# Side-chain changes in a minibinder against a BrnT family toxin

The surface that the binder covers on its target, a BrnT family toxin, centres on β-strands bearing aliphatic and aromatic side chains, bordered by loops, short helical stretches and both ends of the chain. The binder is a helical protein of 68 residues. All structures and effects on binding described here are a model's predictions, presumably reasonable but never measured.

Target sequence: MSSLFDFGWDEHKARTNLSKHGVSFQLATSVFRDSLSMTIFDDKHSEHETRWVTLGRAENGQLLVVVHTTEEISATELHIRIISARRADRDEARNYEEVPR

Starting binder sequence: NEESEISPEAEELLRRARELMREDDRPTAELVQLIRQLFEIGEPAALAELHRLKQEWAKAGGNAFEFQ

Predicted starting complex, target first:
């Protein structure tokens, strides 16, 4: 699992995101280890590069919404650039919890 | 041969997951279980393929939810 993803981000964005949302990008990377995570296509921001939104549970138990890109490096390695991360709101949490198990 | 291989077990799970994603724009209990099994197997090539399938599904409107 850990060798599948290579994470990166803009450090200024990471600092701004932590100040604004209280969520570190380091913590946000753990969402990608959640087998129950949900990913949607961010159509509004994908004209020049493909952007995704992933809703998933971080290692500290928080449910996060992470905006990111994904680039295929090889058959077994993906590069994920994190753009923003925040806690899920009530409706987003409901969507996550209502997925059949 | 080694890191890029997908075992027969994982191949079958991926095949079924692809079918379910094509049939429905929402996750079902079966799909969730298939994904969990793929994570338990832990083959990097299979998980990369699963990621690709999930992105294709999302672009087609699957697993949609509203966010701001």
């Amino acid at each position: 699992m850990s060798s599948l993803f290579d994470f990166g981000w803009d450090e200024h964005k990471a600092r701004t995101n932590l100040s604004k949302h209280g969520v570190s990008f380091q913590l946000a990377t753990s969402v990608f280890r959640d087998s129950l995570s949900m990913t949607i296509f961010d159509d509004k921001h994908s004209e020049h590069e493909t952007r995704w939104v992933t809703l998933g549970r971080a290692e500290n138990g928080q449910l996060l919404v992470v905006v990111h890109t994904t680039e295929e490096i090889s058959a077994t390695e993906l590069h994920i650039r994190i753009i923003s991360a925040r806690r899920a709101d009530r409706d987003e949490a409901r969507n996550y919890e209502e997925v059949p198990r | 041969n080694e890191e890029s291989e997908i075992s027969p077990e994982a191949e079958e799970l991926l095949r079924r997951a692809r079918e379910l994603m094509r049939e429905d724009d929402r996750p079902t209990a079966e799909l969730v279980q298939l994904i969990r099994q793929l994570f338990e197997i832990g083959e990097p090539a299979a998980l990369a393929e699963l990621h690709r399938l999930k992105q294709e599904w999302a672009k087609a409107g699957g697993n949609a939810f509203e966010f701001q």

At the start, binder helix 2 rests Ile35 and Phe39 against the region around target Ser35. Helix 3 lies on the strands, where its His51 meets target Thr70 and Leu78, its Arg52 forms a salt bridge with target Glu72, and its Gln55 hydrogen-bonds to target Thr70. The binder's tail places Phe65 and Phe67 on a hydrophobic patch formed by target Met38, Ile40, Val53 and Leu55. Each round applies several changes to the current lead, the best design up to that point.

## Round 1: Gln37Arg, Asn63Ala, Phe67Tyr

What Gln37Arg, Asn63Ala and Phe67Tyr do, basically, is boost predicted binding. Binder Tyr67 keeps the phenylalanine's contacts with target Ile40 and Val53 and also reaches target Val65, while binder Phe65 gains target Val53. Binder Ala63 only grazes target Met38, and binder position 37 stays off the interface. Fuller coverage of the hydrophobic patch may explain the gain. All three changes are carried forward.

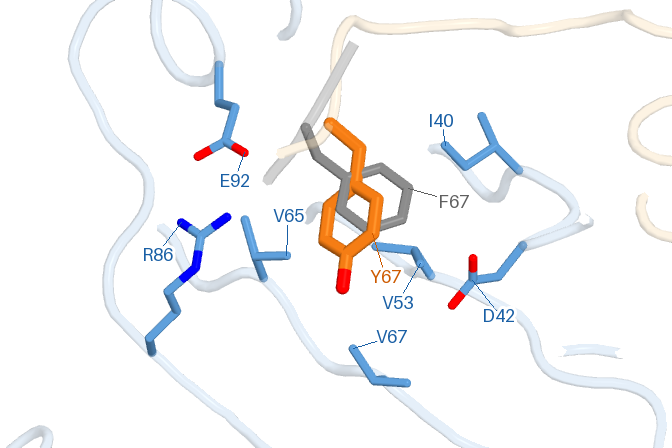
Phe67Tyr near target Ile40, Val53 and Val65, with the old side chain in gray, the new one in orange and target residues in blue. Here and below, any dashes link polar atoms that lie close in one sampled model; some don't hold up in repeat predictions, and the text doesn't count them.

## Round 2: Ile35Val, Ala48Ser, Gln55Phe, Glu66Pro

What the Ile35Val, Ala48Ser, Gln55Phe and Glu66Pro variant does to modelled binding, relative to the current lead, is reduce it. Binder Phe55 lies against target Thr39, Trp52 and Thr70, but cannot make the glutamine's hydrogen bond to that last residue. This loss may outweigh new contacts from binder Ser48 to the target Ala75 backbone and from binder Pro66 to target Asn95. The lead stands.

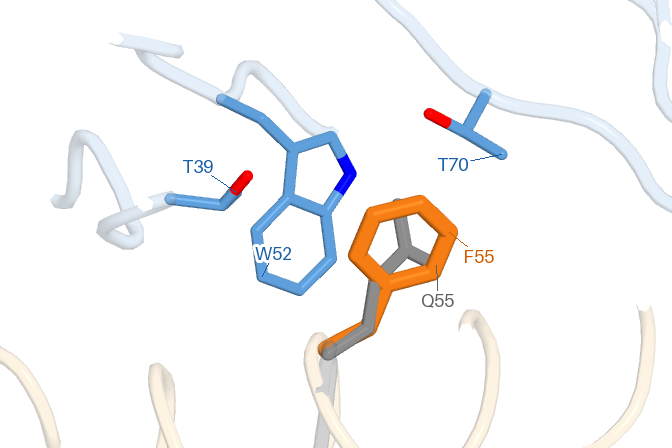
Gln55Phe beside target Thr39, Trp52 and Thr70.

## Round 3: His51Leu, Lys59Trp, Phe65Met

With His51Leu, Lys59Trp and Phe65Met, predicted binding deteriorates sharply. In the lead, binder His51 contacts target Thr70 and Leu78, binder Lys59 lies along target Phe41 and Trp52, and binder Phe65 covers the hydrophobic patch. The variant cannot be placed reliably on the target, so the damage cannot be traced to one site. It is discarded.

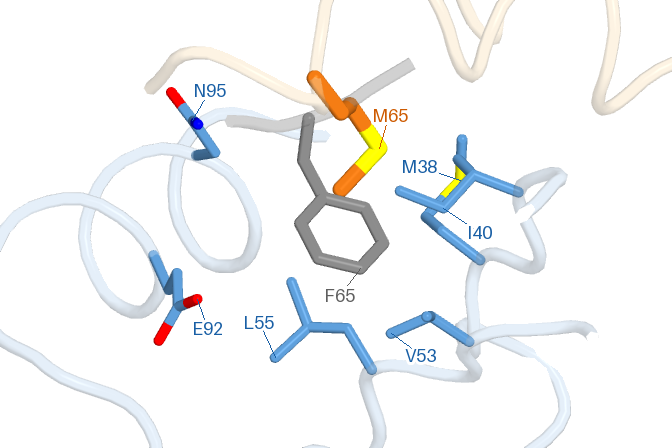
Phe65Met with target Met38, Ile40, Val53, Leu55 and Asn95.

## Round 4: Ala48Leu, Lys54Glu, Lys59Arg

In terms of computed binding, the Ala48Leu, Lys54Glu and Lys59Arg variant is severely impaired, and it is dropped. Binder Leu48 gains packing against target Leu4, Ala75, Thr76 and Leu78, and binder Arg59 keeps the lysine's partners. Binder Glu54, however, loses the hydrogen bond to the target Ser37 backbone. This is a plausible cause, since a carboxylate cannot replace lysine as a donor.

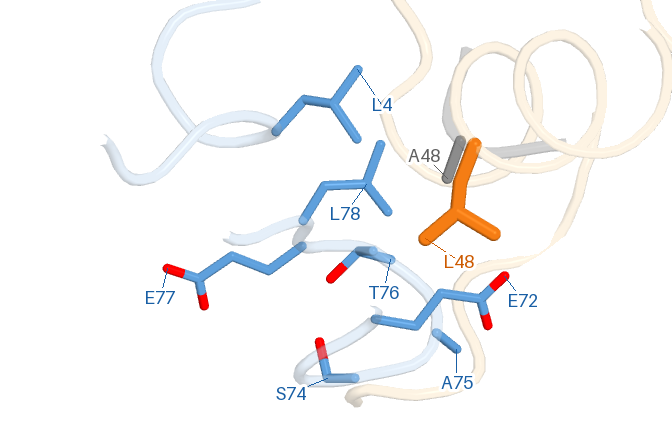
Ala48Leu among target Leu4, Ala75, Thr76 and Leu78.

## Round 5: Glu3Leu, Gln33Ile, Arg36Leu, Ala58Val

What Glu3Leu, Gln33Ile, Arg36Leu and Ala58Val do is greatly reduce expected binding. The binder docks differently: its residues 33 and 36, formerly near target Arg101, now meet target Leu78 and Trp52 respectively, and its residue 58 moves from target Ile40 and Trp52 to target Leu36. The new hydrophobic side chains on helix 2 may create a competing binding face. Nothing is kept.

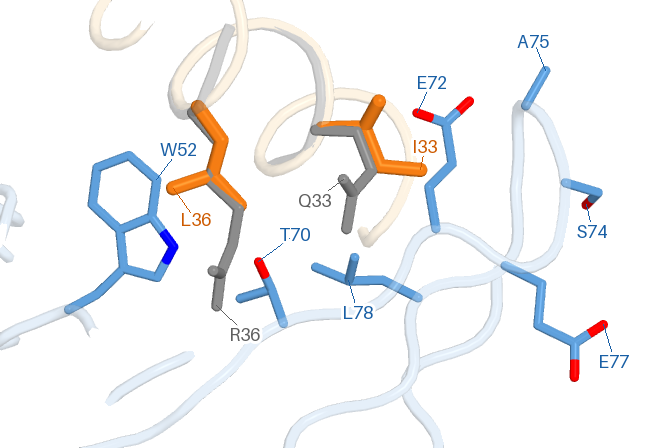
Gln33Ile and Arg36Leu near target Trp52, Thr70, Glu72 and Leu78, with the old binder laid onto the new pose.

## Round 6: Thr28Phe, Ala48Ile, Ala58Trp, Ala63Met

The effect of Thr28Phe, Ala48Ile, Ala58Trp and Ala63Met on predicted binding is a large reduction. Every change adds bulk, and no dependable arrangement of the complex emerges. Binder Ala58 already fits against target Ile40 and Trp52, so tryptophan may lack room there, though no contacts are available to confirm this. The lead is retained.

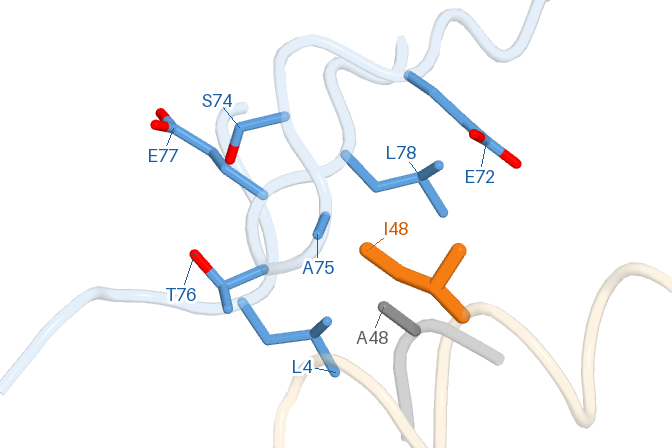
Ala48Ile with target Leu4, Glu72, Ala75, Thr76 and Leu78.

## Round 7: Ala29Pro, Gln33Glu, Tyr67Pro

For Ala29Pro, Gln33Glu and Tyr67Pro, modelled binding deteriorates relative to the current lead. Binder Pro67 holds target Ile40 but gives up target Val53 and Val65, presumably for lack of reach. New contacts from binder Pro29 to target Pro100, and from binder Gln68 to target Asp89 and Glu92, apparently do not compensate. The variant is set aside.

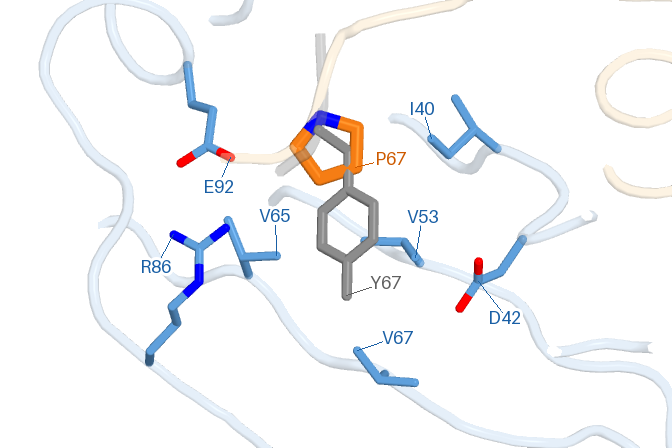
Tyr67Pro near target Ile40, Val53 and Val65.

## Round 8: Arg52Gln, Lys59Glu, Gly62Asp, Glu66Ser

Binding-wise, the Arg52Gln, Lys59Glu, Gly62Asp and Glu66Ser variant is predicted to be heavily impaired. The changes remove the arginine that pairs with target Glu72 and the lysine that lies on target Phe41 and Trp52, making the binder more negative. An electrostatic penalty is possible, but the binder's placement is too uncertain to show one. The lead stays.

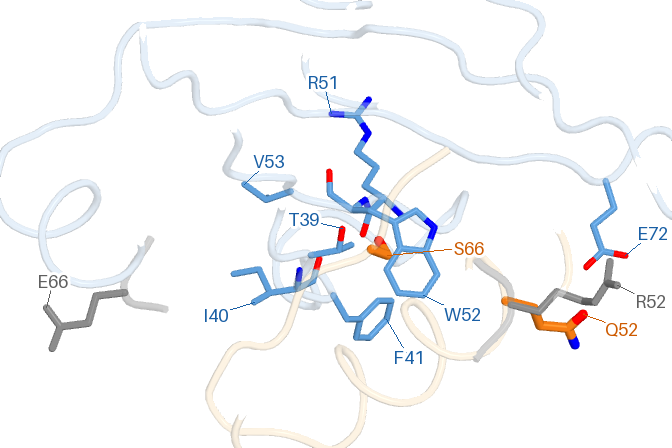
Glu66Ser and Arg52Gln with target Ile40, Trp52 and Glu72, the variant laid onto the earlier design's pose.

## Round 9: Ala48Val, Gln55Tyr, Glu66Phe

What Ala48Val, Gln55Tyr and Glu66Phe do, in essence, is strengthen predicted binding. Where alanine made only glancing contact, binder Val48 nestles against target Glu72 and Ala75 through Leu78. Binder Tyr55 adds packing on target Thr39 while preserving the hydrogen bond to target Thr70. Binder Phe66 replaces a negative charge near target Asp91 with a ring on target Ile40, Val53 and Leu55, taking over from binder Tyr67. Any of these could contribute, and all three enter the lead.

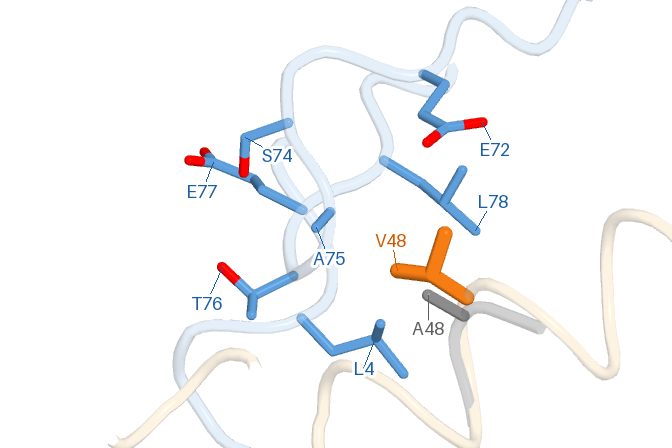
Ala48Val beside target Glu72, Ala75, Thr76, Glu77 and Leu78.

## Round 10: Ala58Val, Ala63Leu, Phe66Tyr

What the Ala58Val, Ala63Leu and Phe66Tyr variant does to computed binding is reduce it greatly. Binder Tyr66 leaves target Ile40, Val53 and Leu55 for target Met38, perhaps because a hydroxyl is costly to bury in a nonpolar site. Binder Phe65 also loses its backbone hydrogen bond to target Asn95, while binder Val58 adds target Phe41. None of the changes is adopted.

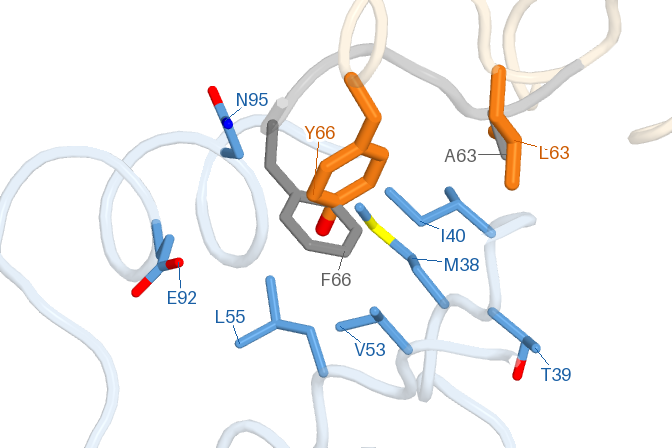
Phe66Tyr and Ala63Leu near target Met38, Ile40, Val53 and Leu55.

## Round 11: Ala29Tyr, Tyr55Phe, Ala58Asn, Phe66His

With Ala29Tyr, Tyr55Phe, Ala58Asn and Phe66His, expected binding falls steeply. Binder Phe55 lacks the hydroxyl that bonds to target Thr70, and the more polar binder His66 abandons the hydrophobic patch. Binder Asn58 bonds to the backbone of target Thr39 and Phe41, and binder Tyr67 returns to the patch, but the losses seem to dominate. The lead is unchanged.

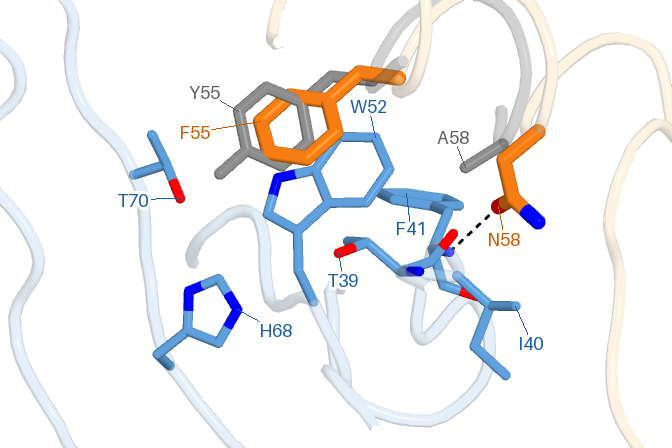
Tyr55Phe and Ala58Asn with target Thr39, Phe41, Trp52 and Thr70.

## Round 12: Glu3Ser, Phe39Ile, Gly62Ala, Tyr67Leu

In predicted binding, the Glu3Ser, Phe39Ile, Gly62Ala and Tyr67Leu variant is much impaired, and it is rejected. Of the binder residues replaced, only Phe39 is firmly engaged, spanning target Met1, Arg33 and Ser35. Isoleucine reaches only the serine, and binder Ala29, Ile35 and Lys54 lose contacts too. The broad ring may therefore help seat helix 2.

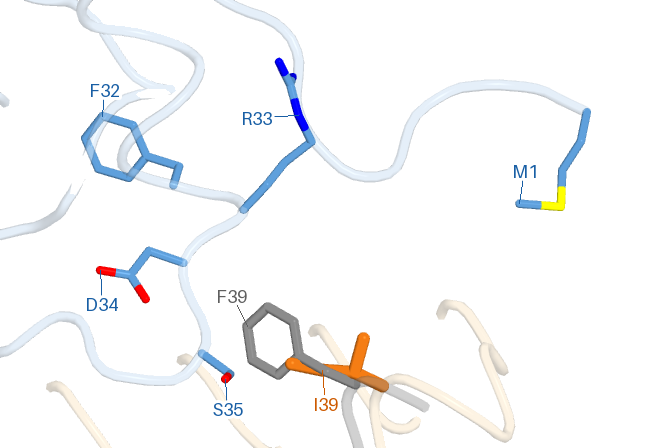
Phe39Ile beside target Met1, Arg33 and Ser35.

## Round 13: Arg36His, Pro44Asn, Ala58Leu

What Arg36His, Pro44Asn and Ala58Leu do is cut modelled binding substantially. Binder Asn44 keeps target Thr76 and adds target Leu4, while binder Leu58 trades target Ile40 for Thr39. Further away, binder Pro27, Ala29 and Ile35 lose contacts. The local exchanges do not readily explain so large a decline. The lead remains.

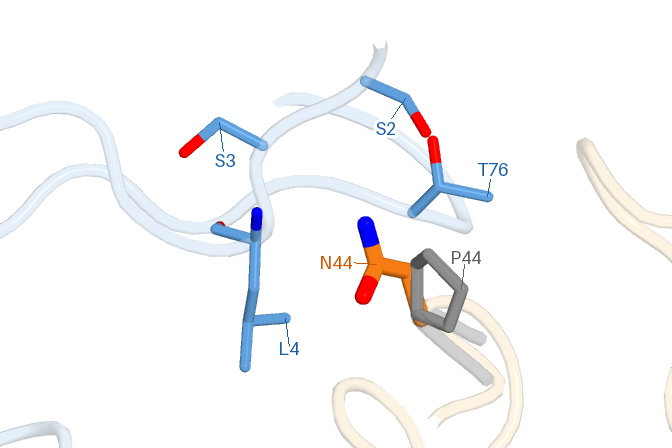
Pro44Asn near target Leu4 and Thr76.

## Round 14: Gly62Ser, Ala63Ile, Phe65Asn, Phe66Tyr

The effect of Gly62Ser, Ala63Ile, Phe65Asn and Phe66Tyr is to lower predicted binding. In the lead, binder Phe65 touches target Met38, Asn95 and Val99, and binder Phe66 covers target Ile40, Val53 and Leu55. Neither replacement holds a lasting contact, suggesting that a more polar tail lets go of this surface. The changes are dropped.

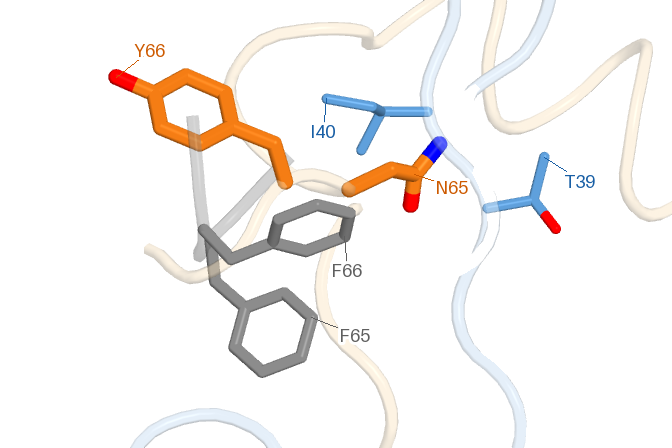
Phe66Tyr and Phe65Asn with target Thr39 and Ile40, the old binder laid onto the new pose.

## Round 15: Ala29Leu, Arg36Met, Phe65Trp

For Ala29Leu, Arg36Met and Phe65Trp, computed binding persists essentially unchanged. Binder Trp65 loses the phenylalanine's packing and merely brushes target Asn95, but binder Phe66 takes over the backbone hydrogen bond to that residue. Binder Met36 settles on target Leu36, and binder Leu29 keeps the alanine's partners. Gains and losses may cancel, and the current lead is kept.

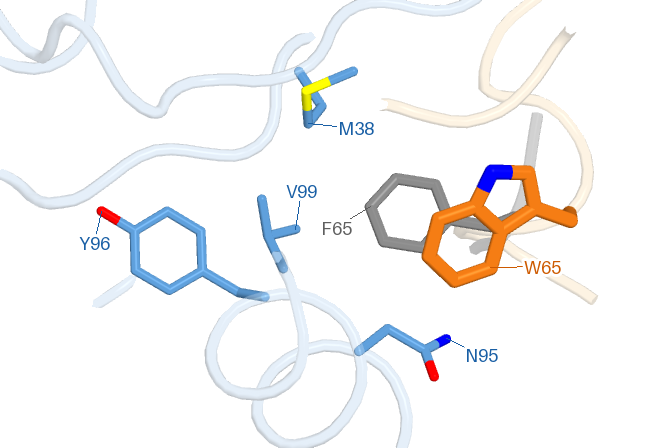
Phe65Trp among target Met38, Asn95, Tyr96 and Val99.

## Round 16: Leu47Phe, Val48Ile, Phe66Leu

Binding-wise, the Leu47Phe, Val48Ile and Phe66Leu variant is modelled as impaired. Binder Phe47 exchanges target Met1 for Phe5, and binder Ile48 finds no partners beyond those of valine. Binder Leu66 keeps target Leu55 but shifts from target Ile40 and Val53 to Met38 and Asn95, which binder Phe65 loses. Although binder Tyr67 fills the vacancy, the rearranged tail may fit less well. The lead stands.

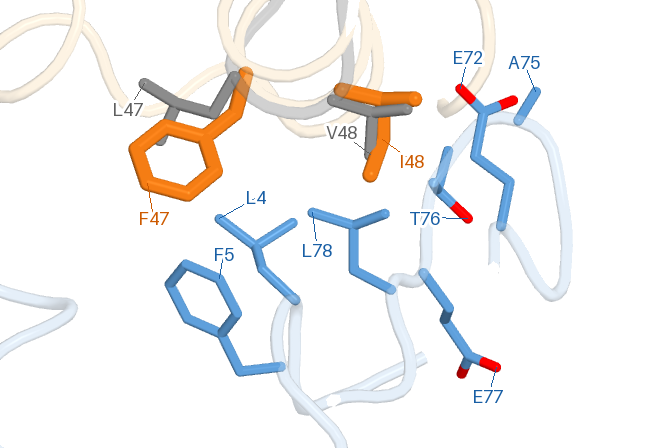
Val48Ile and Leu47Phe near target Leu4, Phe5, Thr76 and Leu78.

## Round 17: Ala17Val, Val32Thr, Glu43Gln, His51Phe

What Ala17Val, Val32Thr, Glu43Gln and His51Phe do, basically, is improve predicted binding. Binder Phe51 keeps the histidine's partners, target Phe5 and Leu78, whose nonpolar side chains probably suit it better. Binder Thr32, similar in shape to the loosely engaged valine, adds a hydrogen bond to the target Pro100 backbone, and binder Lys54 gains one to target Ser37. Binder residues 17 and 43 remain off the interface. All four changes are carried forward.

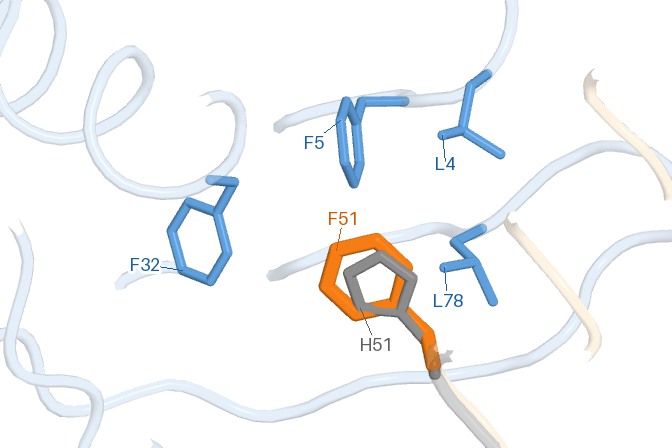
His51Phe beside target Leu4, Phe5, Phe32 and Leu78.

## Round 18: Ala58Tyr, Ala63Gln, Phe66Leu

What the Ala58Tyr, Ala63Gln and Phe66Leu variant does to expected binding is weaken it. Binder Tyr58 contacts target Thr39 instead of Ile40 and Trp52, and binder Leu66 leaves the hydrophobic patch. Binder Lys54 loses its bonds to target Ser37 and binder Tyr55 loses target His68, possibly because the added bulk displaces helix 3. The variant is not adopted.

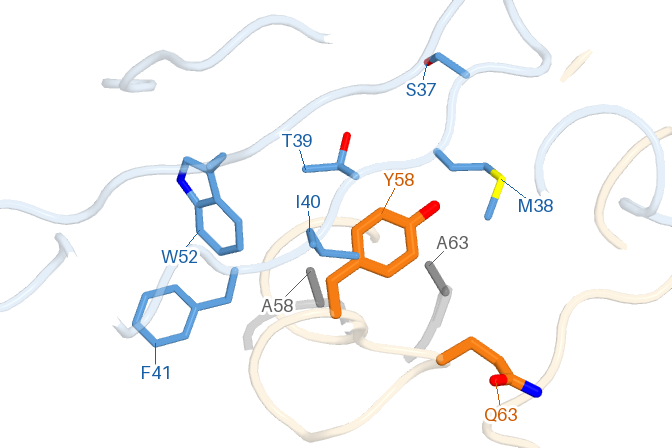
Ala58Tyr and Ala63Gln with target Ser37, Thr39, Ile40 and Trp52.

## The resulting design

The best design is that of round 17, which also inherits the changes of rounds 1 and 9. Its interface is modelled with confidence, and it is predicted to bind far better than the starting design.

Final binder sequence: NEESEISPEAEELLRRVRELMREDDRPTAELTQLIRRLFEIGQPAALVELFRLKYEWAKAGGAAFFYQ

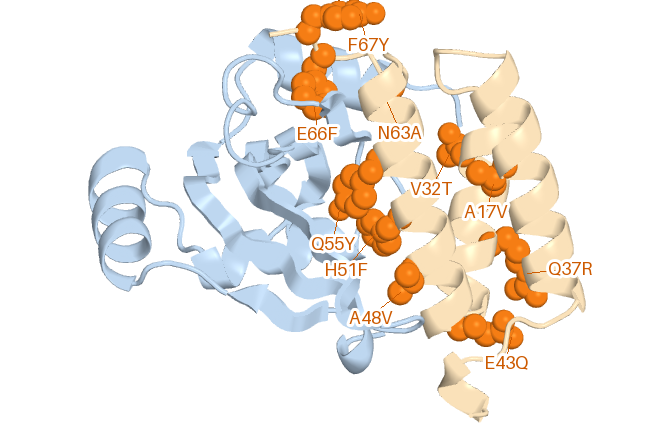
The whole final complex, with the target in pale blue, the binder in pale orange and side chains that differ from the start as orange spheres.

## What this target asks of a binder

Because no change is tested alone, preferences at single positions are inferences. On binder helix 3, the predictions favor a compact hydrophobic valine at 48 against target Ala75 through Leu78, a nonpolar ring at 51 beside target Phe5, and a tyrosine at 55 that both packs on target Trp52 and bonds to target Thr70. They also favor keeping binder Arg52 and Lys54 for target Glu72 and Ser37, and binder Lys59 along target Phe41 and Trp52. Binder position 58 appears best left as alanine, since every variant with a larger residue there fares worse.

In the binder's tail, the predictions favor phenylalanine at 66 on target Met38, Ile40, Val53 and Leu55, with an aromatic neighbour at 65. On binder helix 2, they favor phenylalanine at 39 and a small hydrogen-bonding side chain at 32. They disfavor acidic replacements for the lysines of helix 3, loss of the hydrogen bond at 55, smaller or more polar substitutes for binder Phe66, and hydrophobic residues at both 33 and 36, which may draw the binder into a different pose.